# Designing a minibinder against Holliday junction resolvase

The target is Holliday junction resolvase, with the sequence: MFPHGVEASRLSYRPRYETQADRDNELVVQKQIEAWAKCTLKKTPAQHYLDFEIYREGVCVALAEFKKRSNPRRQYPTYMVAKKKIDRGIALAKAEGVPYIFFVQWTDGLHFLVINEDTPMTSGTGGRTDRGDAFDIEQMAYFDTSLFKLIPSPAAP

The starting minibinder is: MSEEEEEEEEIEERIEFLEELIEQQWRFLQKNFFSMSSEESEAIAEVIRKFKREVARLKKKLEQ

Folding the sequences together gives this model.
Amino acid sequence: MFPHGVEASRLSYRPRYETQADRDNELVVQKQIEAWAKCTLKKTPAQHYLDFEIYREGVCVALAEFKKRSNPRRQYPTYMVAKKKIDRGIALAKAEGVPYIFFVQWTDGLHFLVINEDTPMTSGTGGRTDRGDAFDIEQMAYFDTSLFKLIPSPAAP
Amino acid sequence: MSEEEEEEEEIEERIEFLEELIEQQWRFLQKNFFSMSSEESEAIAEVIRKFKREVARLKKKLEQ
């Protein structure tokens, strides 16, 4: 789902249309991350701005977001996300003394990026501007998609 | 300078030192998170938390 023609914080109205297949996919991705990174992901309460806390040895060692996209990573040069979300995630992770990790599942693979204040990004006003609604205009953060690193699928024997 | 001003300066210097160590450990954790062992990442996270607690204690002491 792309932000063009929709608000940046909402994609495809997912809460109403989340299916069992979508929930099953999130579980598969969670298990893939847990196996590859040797950790446990715990979903945060809905009122948090973050999707997951990552645990190792019973200790929270990172904060994480998970997003799914309906296009391949290589289709666009940048990944766009609300700057407010990124700034908040960086601040929370810094306050906790842990990394802030952004997982994106594109159609050509699950990827990650560790984001902090030094991570290359540009920002600019985005969202829908043709309606003149101030709510549709907000600051966006843009990350070069090449910064995201692939999490390989487990190989079959 | 007074003894009180010297003590406050030493506390401020200690805070700056600890904050630099926190930053170094935090950057190391971020850079190596996916290649380090579970025990290593847990230990580094706990060291960072220990240093943050000490910084908080020292900042409170300056408020006296």

All structures and effects described here are computed predictions, untested by experiment.

## 1. p.Arg49Gln

The swap p.Arg49Gln, in the binder's second helix, is predicted to weaken binding greatly. Arg49 donates a hydrogen bond to the backbone of target Cys60, and with glutamine the binder has no reliable placement. A shorter, neutral side chain may serve this site poorly. The starting design remains the incumbent, the best design so far.

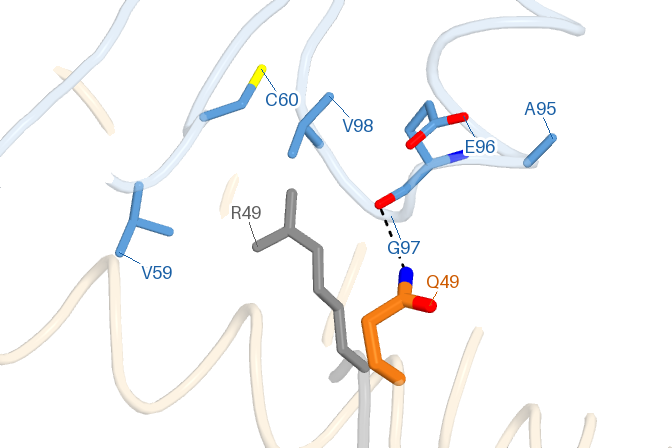
The p.Arg49Gln swap, with the old side chain gray, the new one orange, and target residues including Val59, Cys60 and Glu96 blue. Throughout, dashed lines are the polar contacts of just the one model drawn; the text goes by what most predictions agree on, which may be fewer bonds.

## 2. p.Arg49Lys

With p.Arg49Lys, the variant comes out behind in the prediction, though by less than glutamine does. Its position on the target is uncertain, and so is the bond to target Cys60. Positive charge may supply part of what arginine offers, without its reach or its forked hydrogen-bonding group.

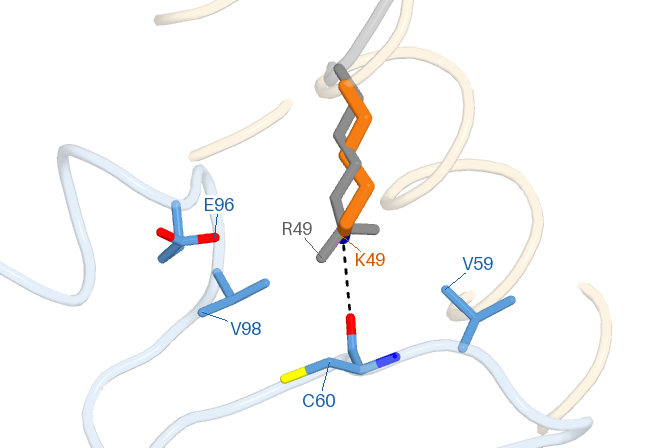
The p.Arg49Lys swap beside target Val59, Cys60, Glu96 and Val98.

## 3. p.Gln30Arg

In the first helix, p.Gln30Arg is predicted to weaken binding sharply. Binder Gln30 rests against target Pro99 and Asn116 and hydrogen-bonds to the latter. Arginine yields no dependable complex, perhaps because a longer, charged group cannot fit where the amide does.

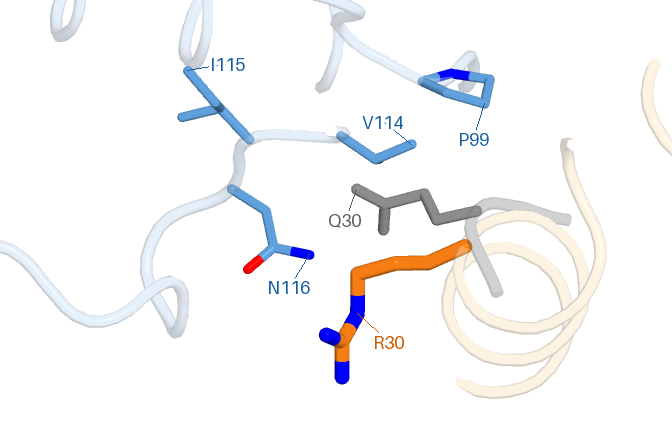
The p.Gln30Arg variant overlaid on the earlier pose, near target Pro99, Val114 and Asn116.

## 4. p.Leu29Ile and p.Glu39Gly

Pairing p.Leu29Ile in the first helix with p.Glu39Gly in the second is predicted to weaken binding. In the incumbent, Leu29 touches target Pro99, and Glu39 lies near the similarly charged target Glu57. The variant cannot be placed with confidence. Both new residues favor helices less, which could outweigh any relief of repulsion, but their effects cannot be separated.

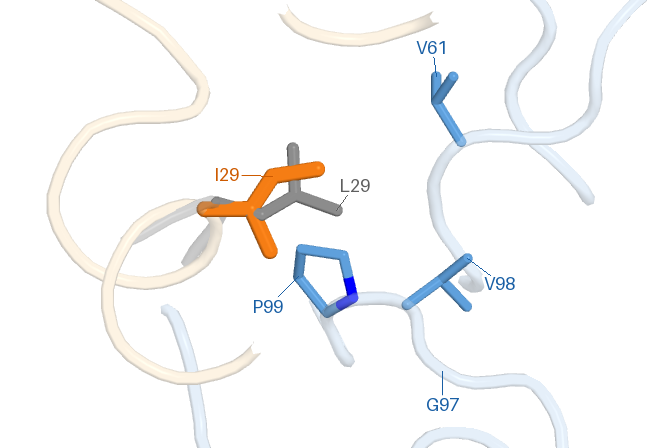
The p.Leu29Ile swap with target Val61, Gly97, Val98 and Pro99.

## 5. p.Glu20Gln and p.Phe33Leu

The first-helix swaps p.Glu20Gln and p.Phe33Leu leave predicted binding about the same, and neither is kept. Binder position 20 has no lasting contact either way. Binder Phe33 lies against target Arg56, Val61, Ala62, Pro99 and Ile101, whereas leucine retains only the Val61 contact and the backbone hydrogen bond to Arg56. A smaller hydrophobic residue seems tolerable in this pairing.

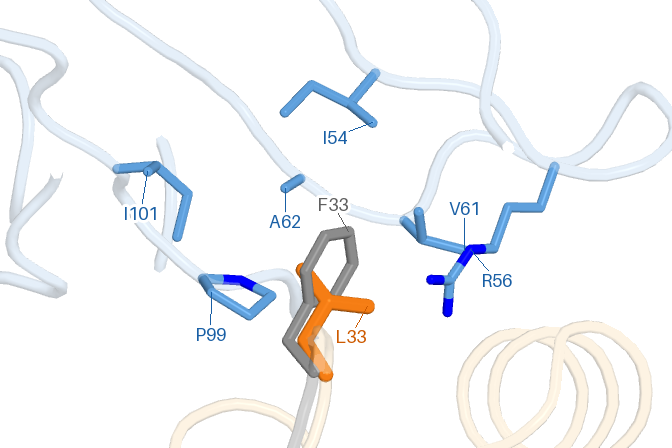
The p.Phe33Leu swap among target Arg56, Val61, Ala62, Pro99 and Ile101.

## 6. p.Phe33Leu and p.Phe34Leu

Combining p.Phe33Leu with p.Phe34Leu puts the variant far behind in the prediction. Binder Phe34 normally covers target Trp36, Ala37, Ile101 and Phe112, and without the two rings no clear binding arrangement emerges. Given variant 5, suspicion falls on the loss of Phe34, or on shrinking both neighbors at once.

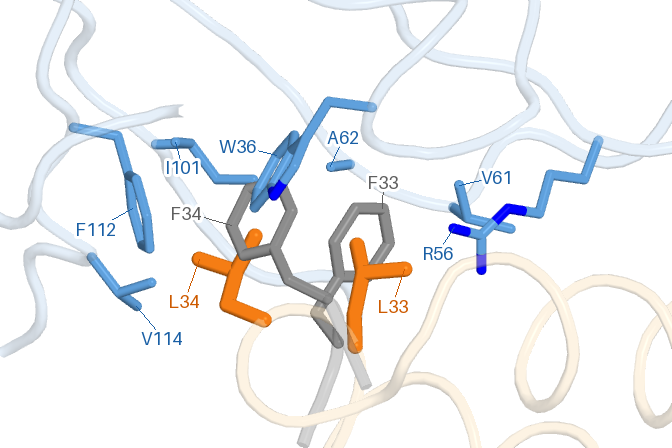
The p.Phe33Leu and p.Phe34Leu swaps with target Trp36, Val61, Ile101 and Phe112.

## 7. p.Gln30Phe

The swap p.Gln30Phe is predicted to weaken binding severely. Phenylalanine cannot reproduce glutamine's hydrogen bond to target Asn116, and the modelled complex becomes unreliable. Together with the arginine result, this suggests a site suited to a polar side chain of moderate size.

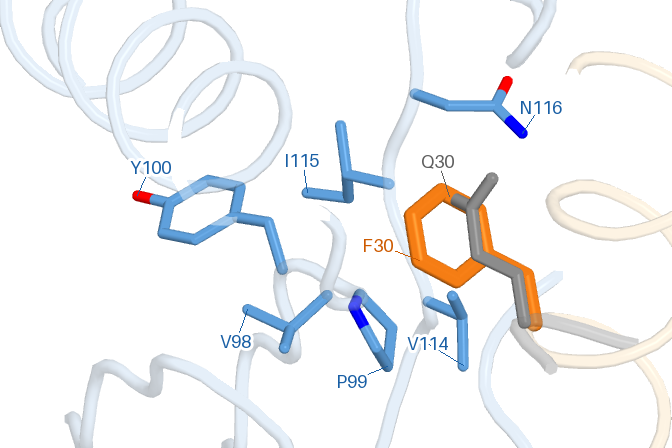
The p.Gln30Phe swap near target Pro99, Tyr100, Val114 and Asn116.

## 8. p.Leu29Val and p.Ile48Ala

A variant carrying p.Leu29Val and p.Ile48Ala comes out far behind in the prediction. Binder Leu29 and Ile48, one on each helix, meet the same target loop at Pro99 and Gly97, respectively. With both shortened, the binder finds no convincing position. Lost hydrophobic bulk is a plausible cause, although neither swap is isolated.

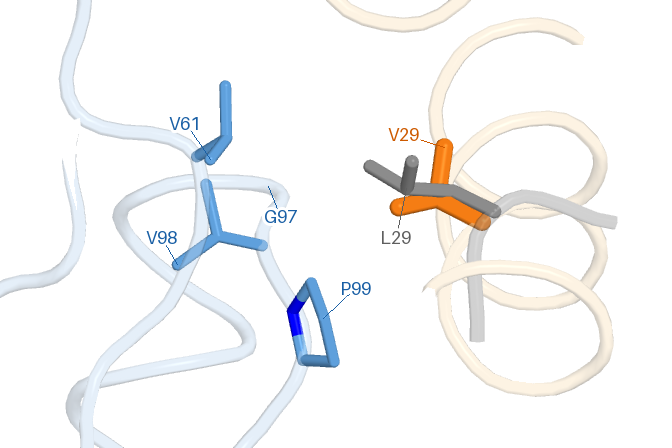
The p.Leu29Val swap beside target Val61, Gly97, Val98 and Pro99.

## 9. p.Arg49Ala

Predicted binding weakens greatly with p.Arg49Ala. Alanine's methyl group cannot hydrogen-bond to the backbone of target Cys60, and the binder's placement is again doubtful. Both neutral replacements fare worse than lysine, suggesting that length and positive charge matter here.

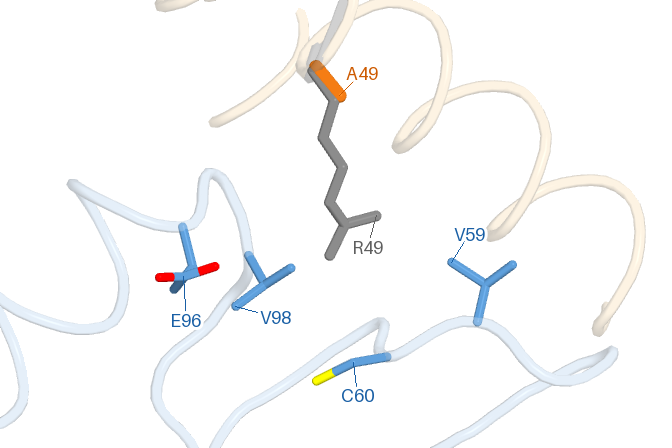
The p.Arg49Ala variant overlaid on the earlier pose, with target Val59, Cys60 and Glu96.

## 10. p.Ser38Pro and p.Glu46Gln

Together, the second-helix swaps p.Ser38Pro and p.Glu46Gln are predicted to strengthen binding greatly, and both enter the new incumbent. Proline trades serine's hydrogen bond to the backbone of target Lys38 for packing against that residue, while still touching target Arg56. Binder Gln46 contacts target Val59 as glutamate did, and binder Glu39 now touches target Glu57.

Proline may steady the beginning of the helix, while glutamine removes negative charge from an acidic face. Either or both could account for the gain.

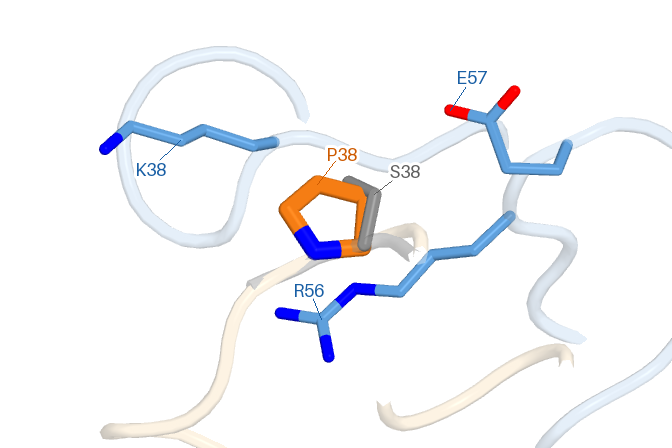
The p.Ser38Pro swap with target Lys38, Arg56 and Glu57.

## 11. p.Phe51Tyr and p.Lys61Ile

With p.Phe51Tyr and p.Lys61Ile, the variant comes out about level in the prediction, so the incumbent stands. Neither of these second-helix positions consistently touches the target before or after, which fits the lack of effect.

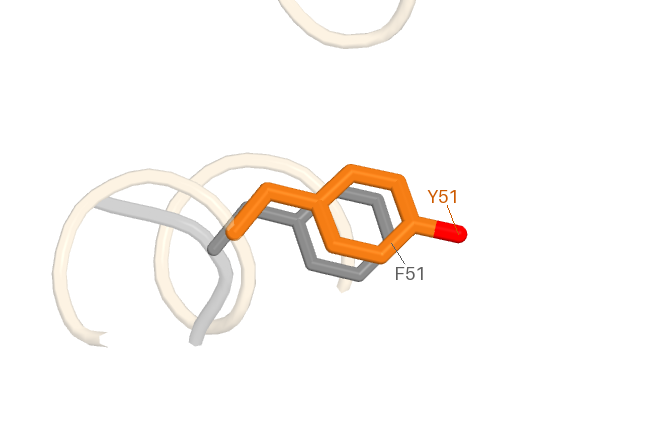
The p.Phe51Tyr swap, with no target residue close enough to draw.

## 12. p.Phe34Tyr

The swap p.Phe34Tyr is predicted to weaken binding sharply. The incumbent's Phe34 sits among target Trp36, Ala37, Ile101, Phe103 and Phe112, while tyrosine gives no trustworthy complex. Its hydroxyl probably crowds this nonpolar pocket or is buried without a hydrogen-bonding partner.

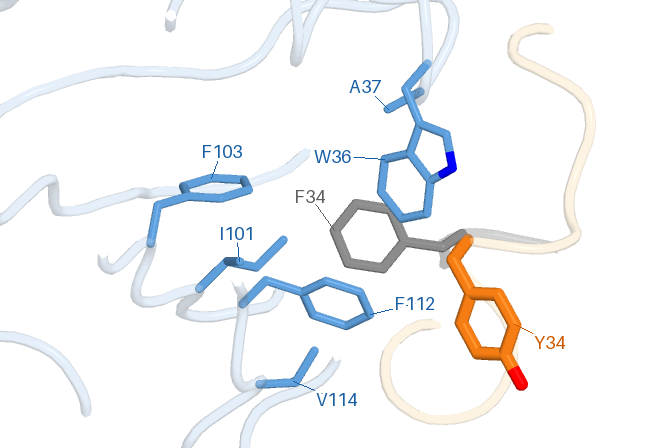
The p.Phe34Tyr variant overlaid on the earlier pose, among target Trp36, Ile101, Phe103 and Phe112.

## 13. p.Arg27Lys and p.Arg49Lys

The pair p.Arg27Lys and p.Arg49Lys comes out far behind in the prediction. In the binder's first helix, Arg27 forms salt bridges with target Glu117 and Asp118, but lysine reaches only Asp118. Binder Lys49 preserves the bond to target Cys60. These modest changes do not explain so large a drop, although variant 2 shows that lysine at position 49 can be costly alone.

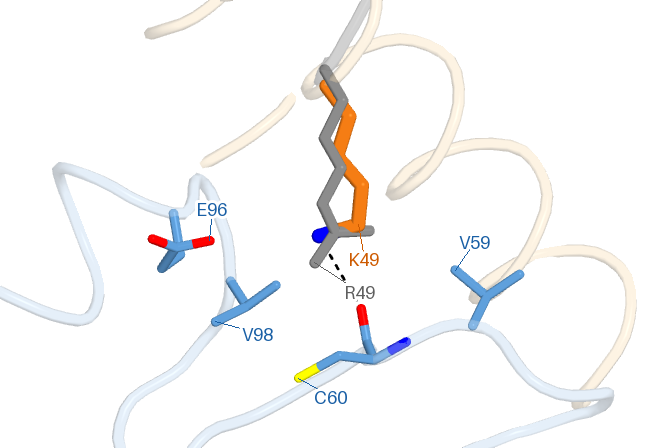
The p.Arg49Lys swap near target Val59, Cys60, Glu96 and Val98.

## 14. p.Glu42Val

In the second helix, p.Glu42Val is predicted to strengthen binding and is carried forward into the incumbent. Glutamate lies against target Glu57 and Val59. Valine keeps both contacts and adds target Arg56, although binder Glu39 loses its packing against Glu57. The likely benefit is a nonpolar partner for Val59 and less negative charge beside Glu57.

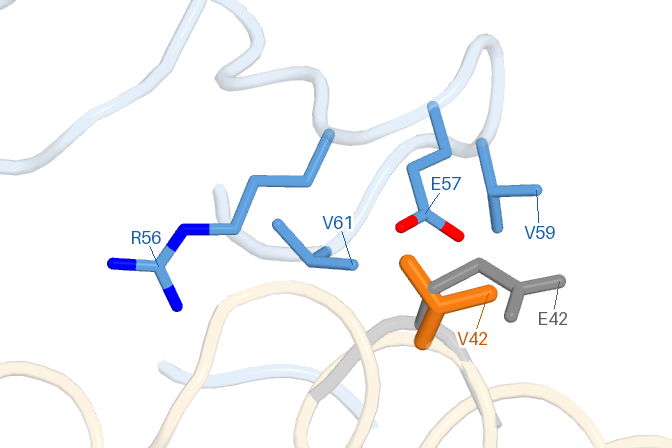
The p.Glu42Val swap with target Arg56, Glu57, Val59 and Val61.

## 15. p.Glu4Arg

The charge reversal p.Glu4Arg leaves predicted binding essentially unchanged and is not retained. Near the start of the binder's first helix, neither side chain has a stable partner on the target.

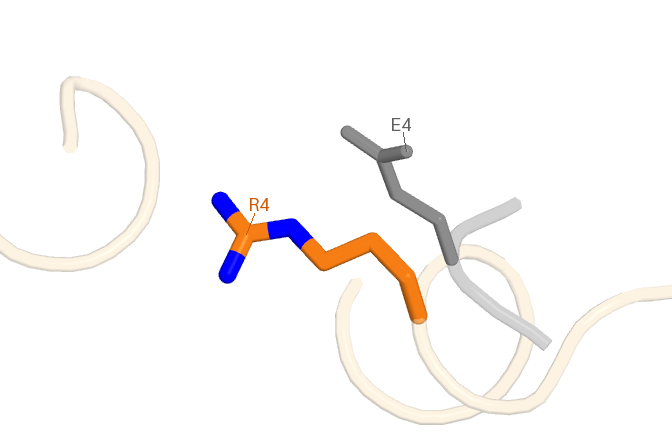
The p.Glu4Arg swap, with no target residue near enough to show.

## 16. p.Arg27Lys and p.Lys52Met

Combining p.Arg27Lys with p.Lys52Met roughly ties in the prediction, and the incumbent stays. Binder Lys27 again bridges only to target Asp118. In the second helix, methionine gives up lysine's hydrogen bond to the backbone of target Lys94 and leans on target Ala95 and Glu96. Binder Arg49 also gains a bond to the Glu96 backbone. Gains may offset losses, or both swaps may simply be mild.

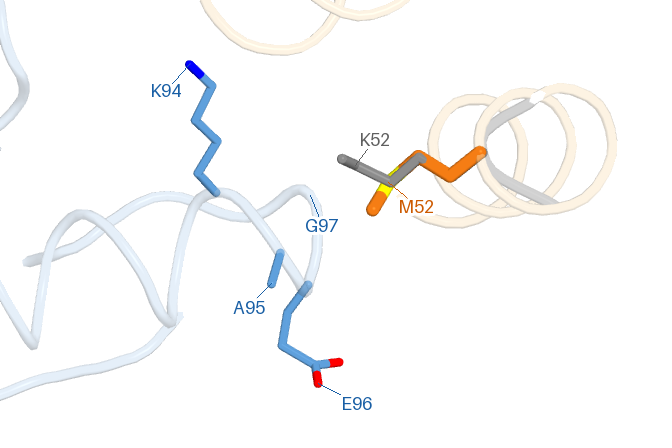
The p.Lys52Met swap beside target Lys94, Ala95, Glu96 and Gly97.

## 17. p.Phe33Tyr

With p.Phe33Tyr, the variant falls far behind in the prediction. The ring keeps its packing partners, but the backbone hydrogen bond to target Arg56 disappears, and binder Phe34 loses touch with target Phe103. Since leucine is tolerated in variant 5, the hydroxyl's added bulk or polarity is the likely problem.

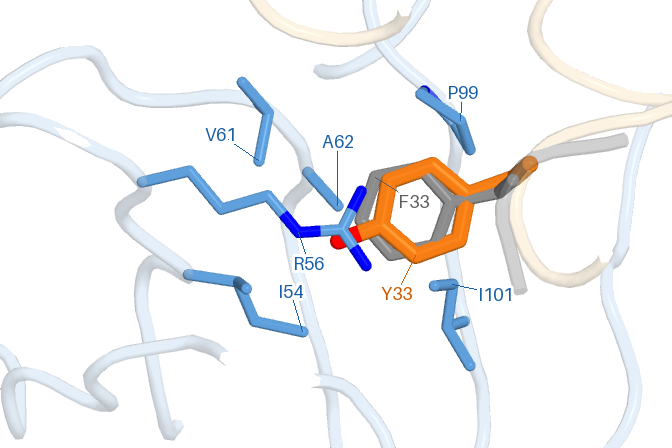
The p.Phe33Tyr swap among target Ile54, Arg56, Ala62 and Ile101.

## 18. p.Leu29Phe

The swap p.Leu29Phe makes little difference to predicted binding and is not kept. The ring extends leucine's contact with target Pro99 to Val61 and Val98. Target Val114 now meets binder Phe34 instead of Gln30, and binder Phe33 loses its backbone bond to target Arg56. The extra packing may compensate, or that bond may matter little alone.

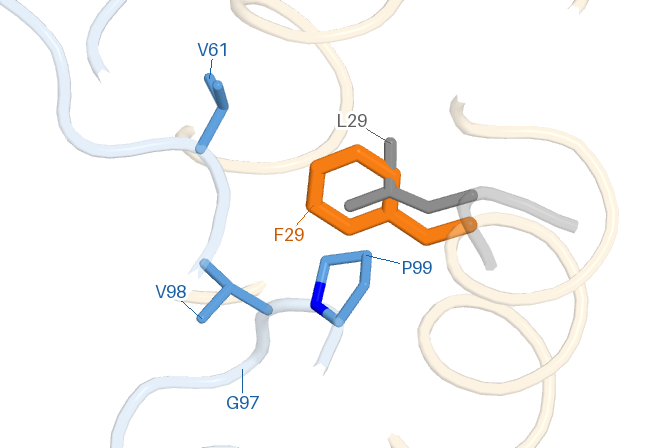
The p.Leu29Phe swap with target Val61, Gly97, Val98 and Pro99.

## 19. p.Ser41Asp

In the second helix, p.Ser41Asp is predicted to weaken binding greatly. Serine hydrogen-bonds to target Arg56, and aspartate presses against it in a salt bridge. However, binder Gln30, Phe33 and Phe34 lose packing against target Val114, Arg56 and Phe103, respectively. The new ion pair seems to come at the expense of the surrounding fit.

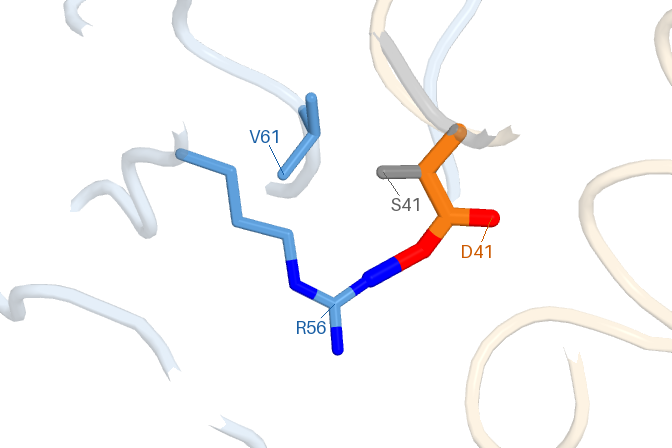
The p.Ser41Asp swap beside target Arg56 and Val61.

## What the target wants from a binder

The best design is variant 14, which carries p.Ser38Pro, p.Glu42Val and p.Glu46Gln. It has a confidently modelled interface and comes out far ahead of the start in the prediction.

Its sequence is: MSEEEEEEEEIEERIEFLEELIEQQWRFLQKNFFSMSPEESVAIAQVIRKFKREVARLKKKLEQ

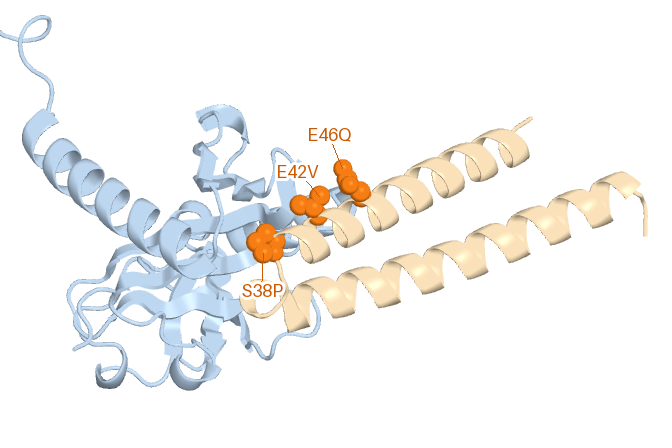
The final complex, with the target pale blue, the binder pale orange, and side chains that differ from the start as orange spheres.

On the binder's first helix, the predictions favor a hydrophobic center: phenylalanine at 34 against target Trp36, Ile101 and Phe112, phenylalanine or possibly leucine at 33, and leucine or phenylalanine at 29. Around it, they favor binder Gln30 bonding to target Asn116, binder Arg49 reaching the backbone of target Cys60, and a small, neutral serine at 41 beside target Arg56.

On the second helix, they favor a less acidic face toward target Glu57 and Val59, with valine at 42 and the pairing of proline at 38 with glutamine at 46. They disfavor tyrosine at binder positions 33 or 34, arginine or phenylalanine at 30, aspartate at 41, and every tested replacement of Arg49. Shrinking 33 and 34 together, or 29 and 48 together, is also predicted to weaken binding greatly.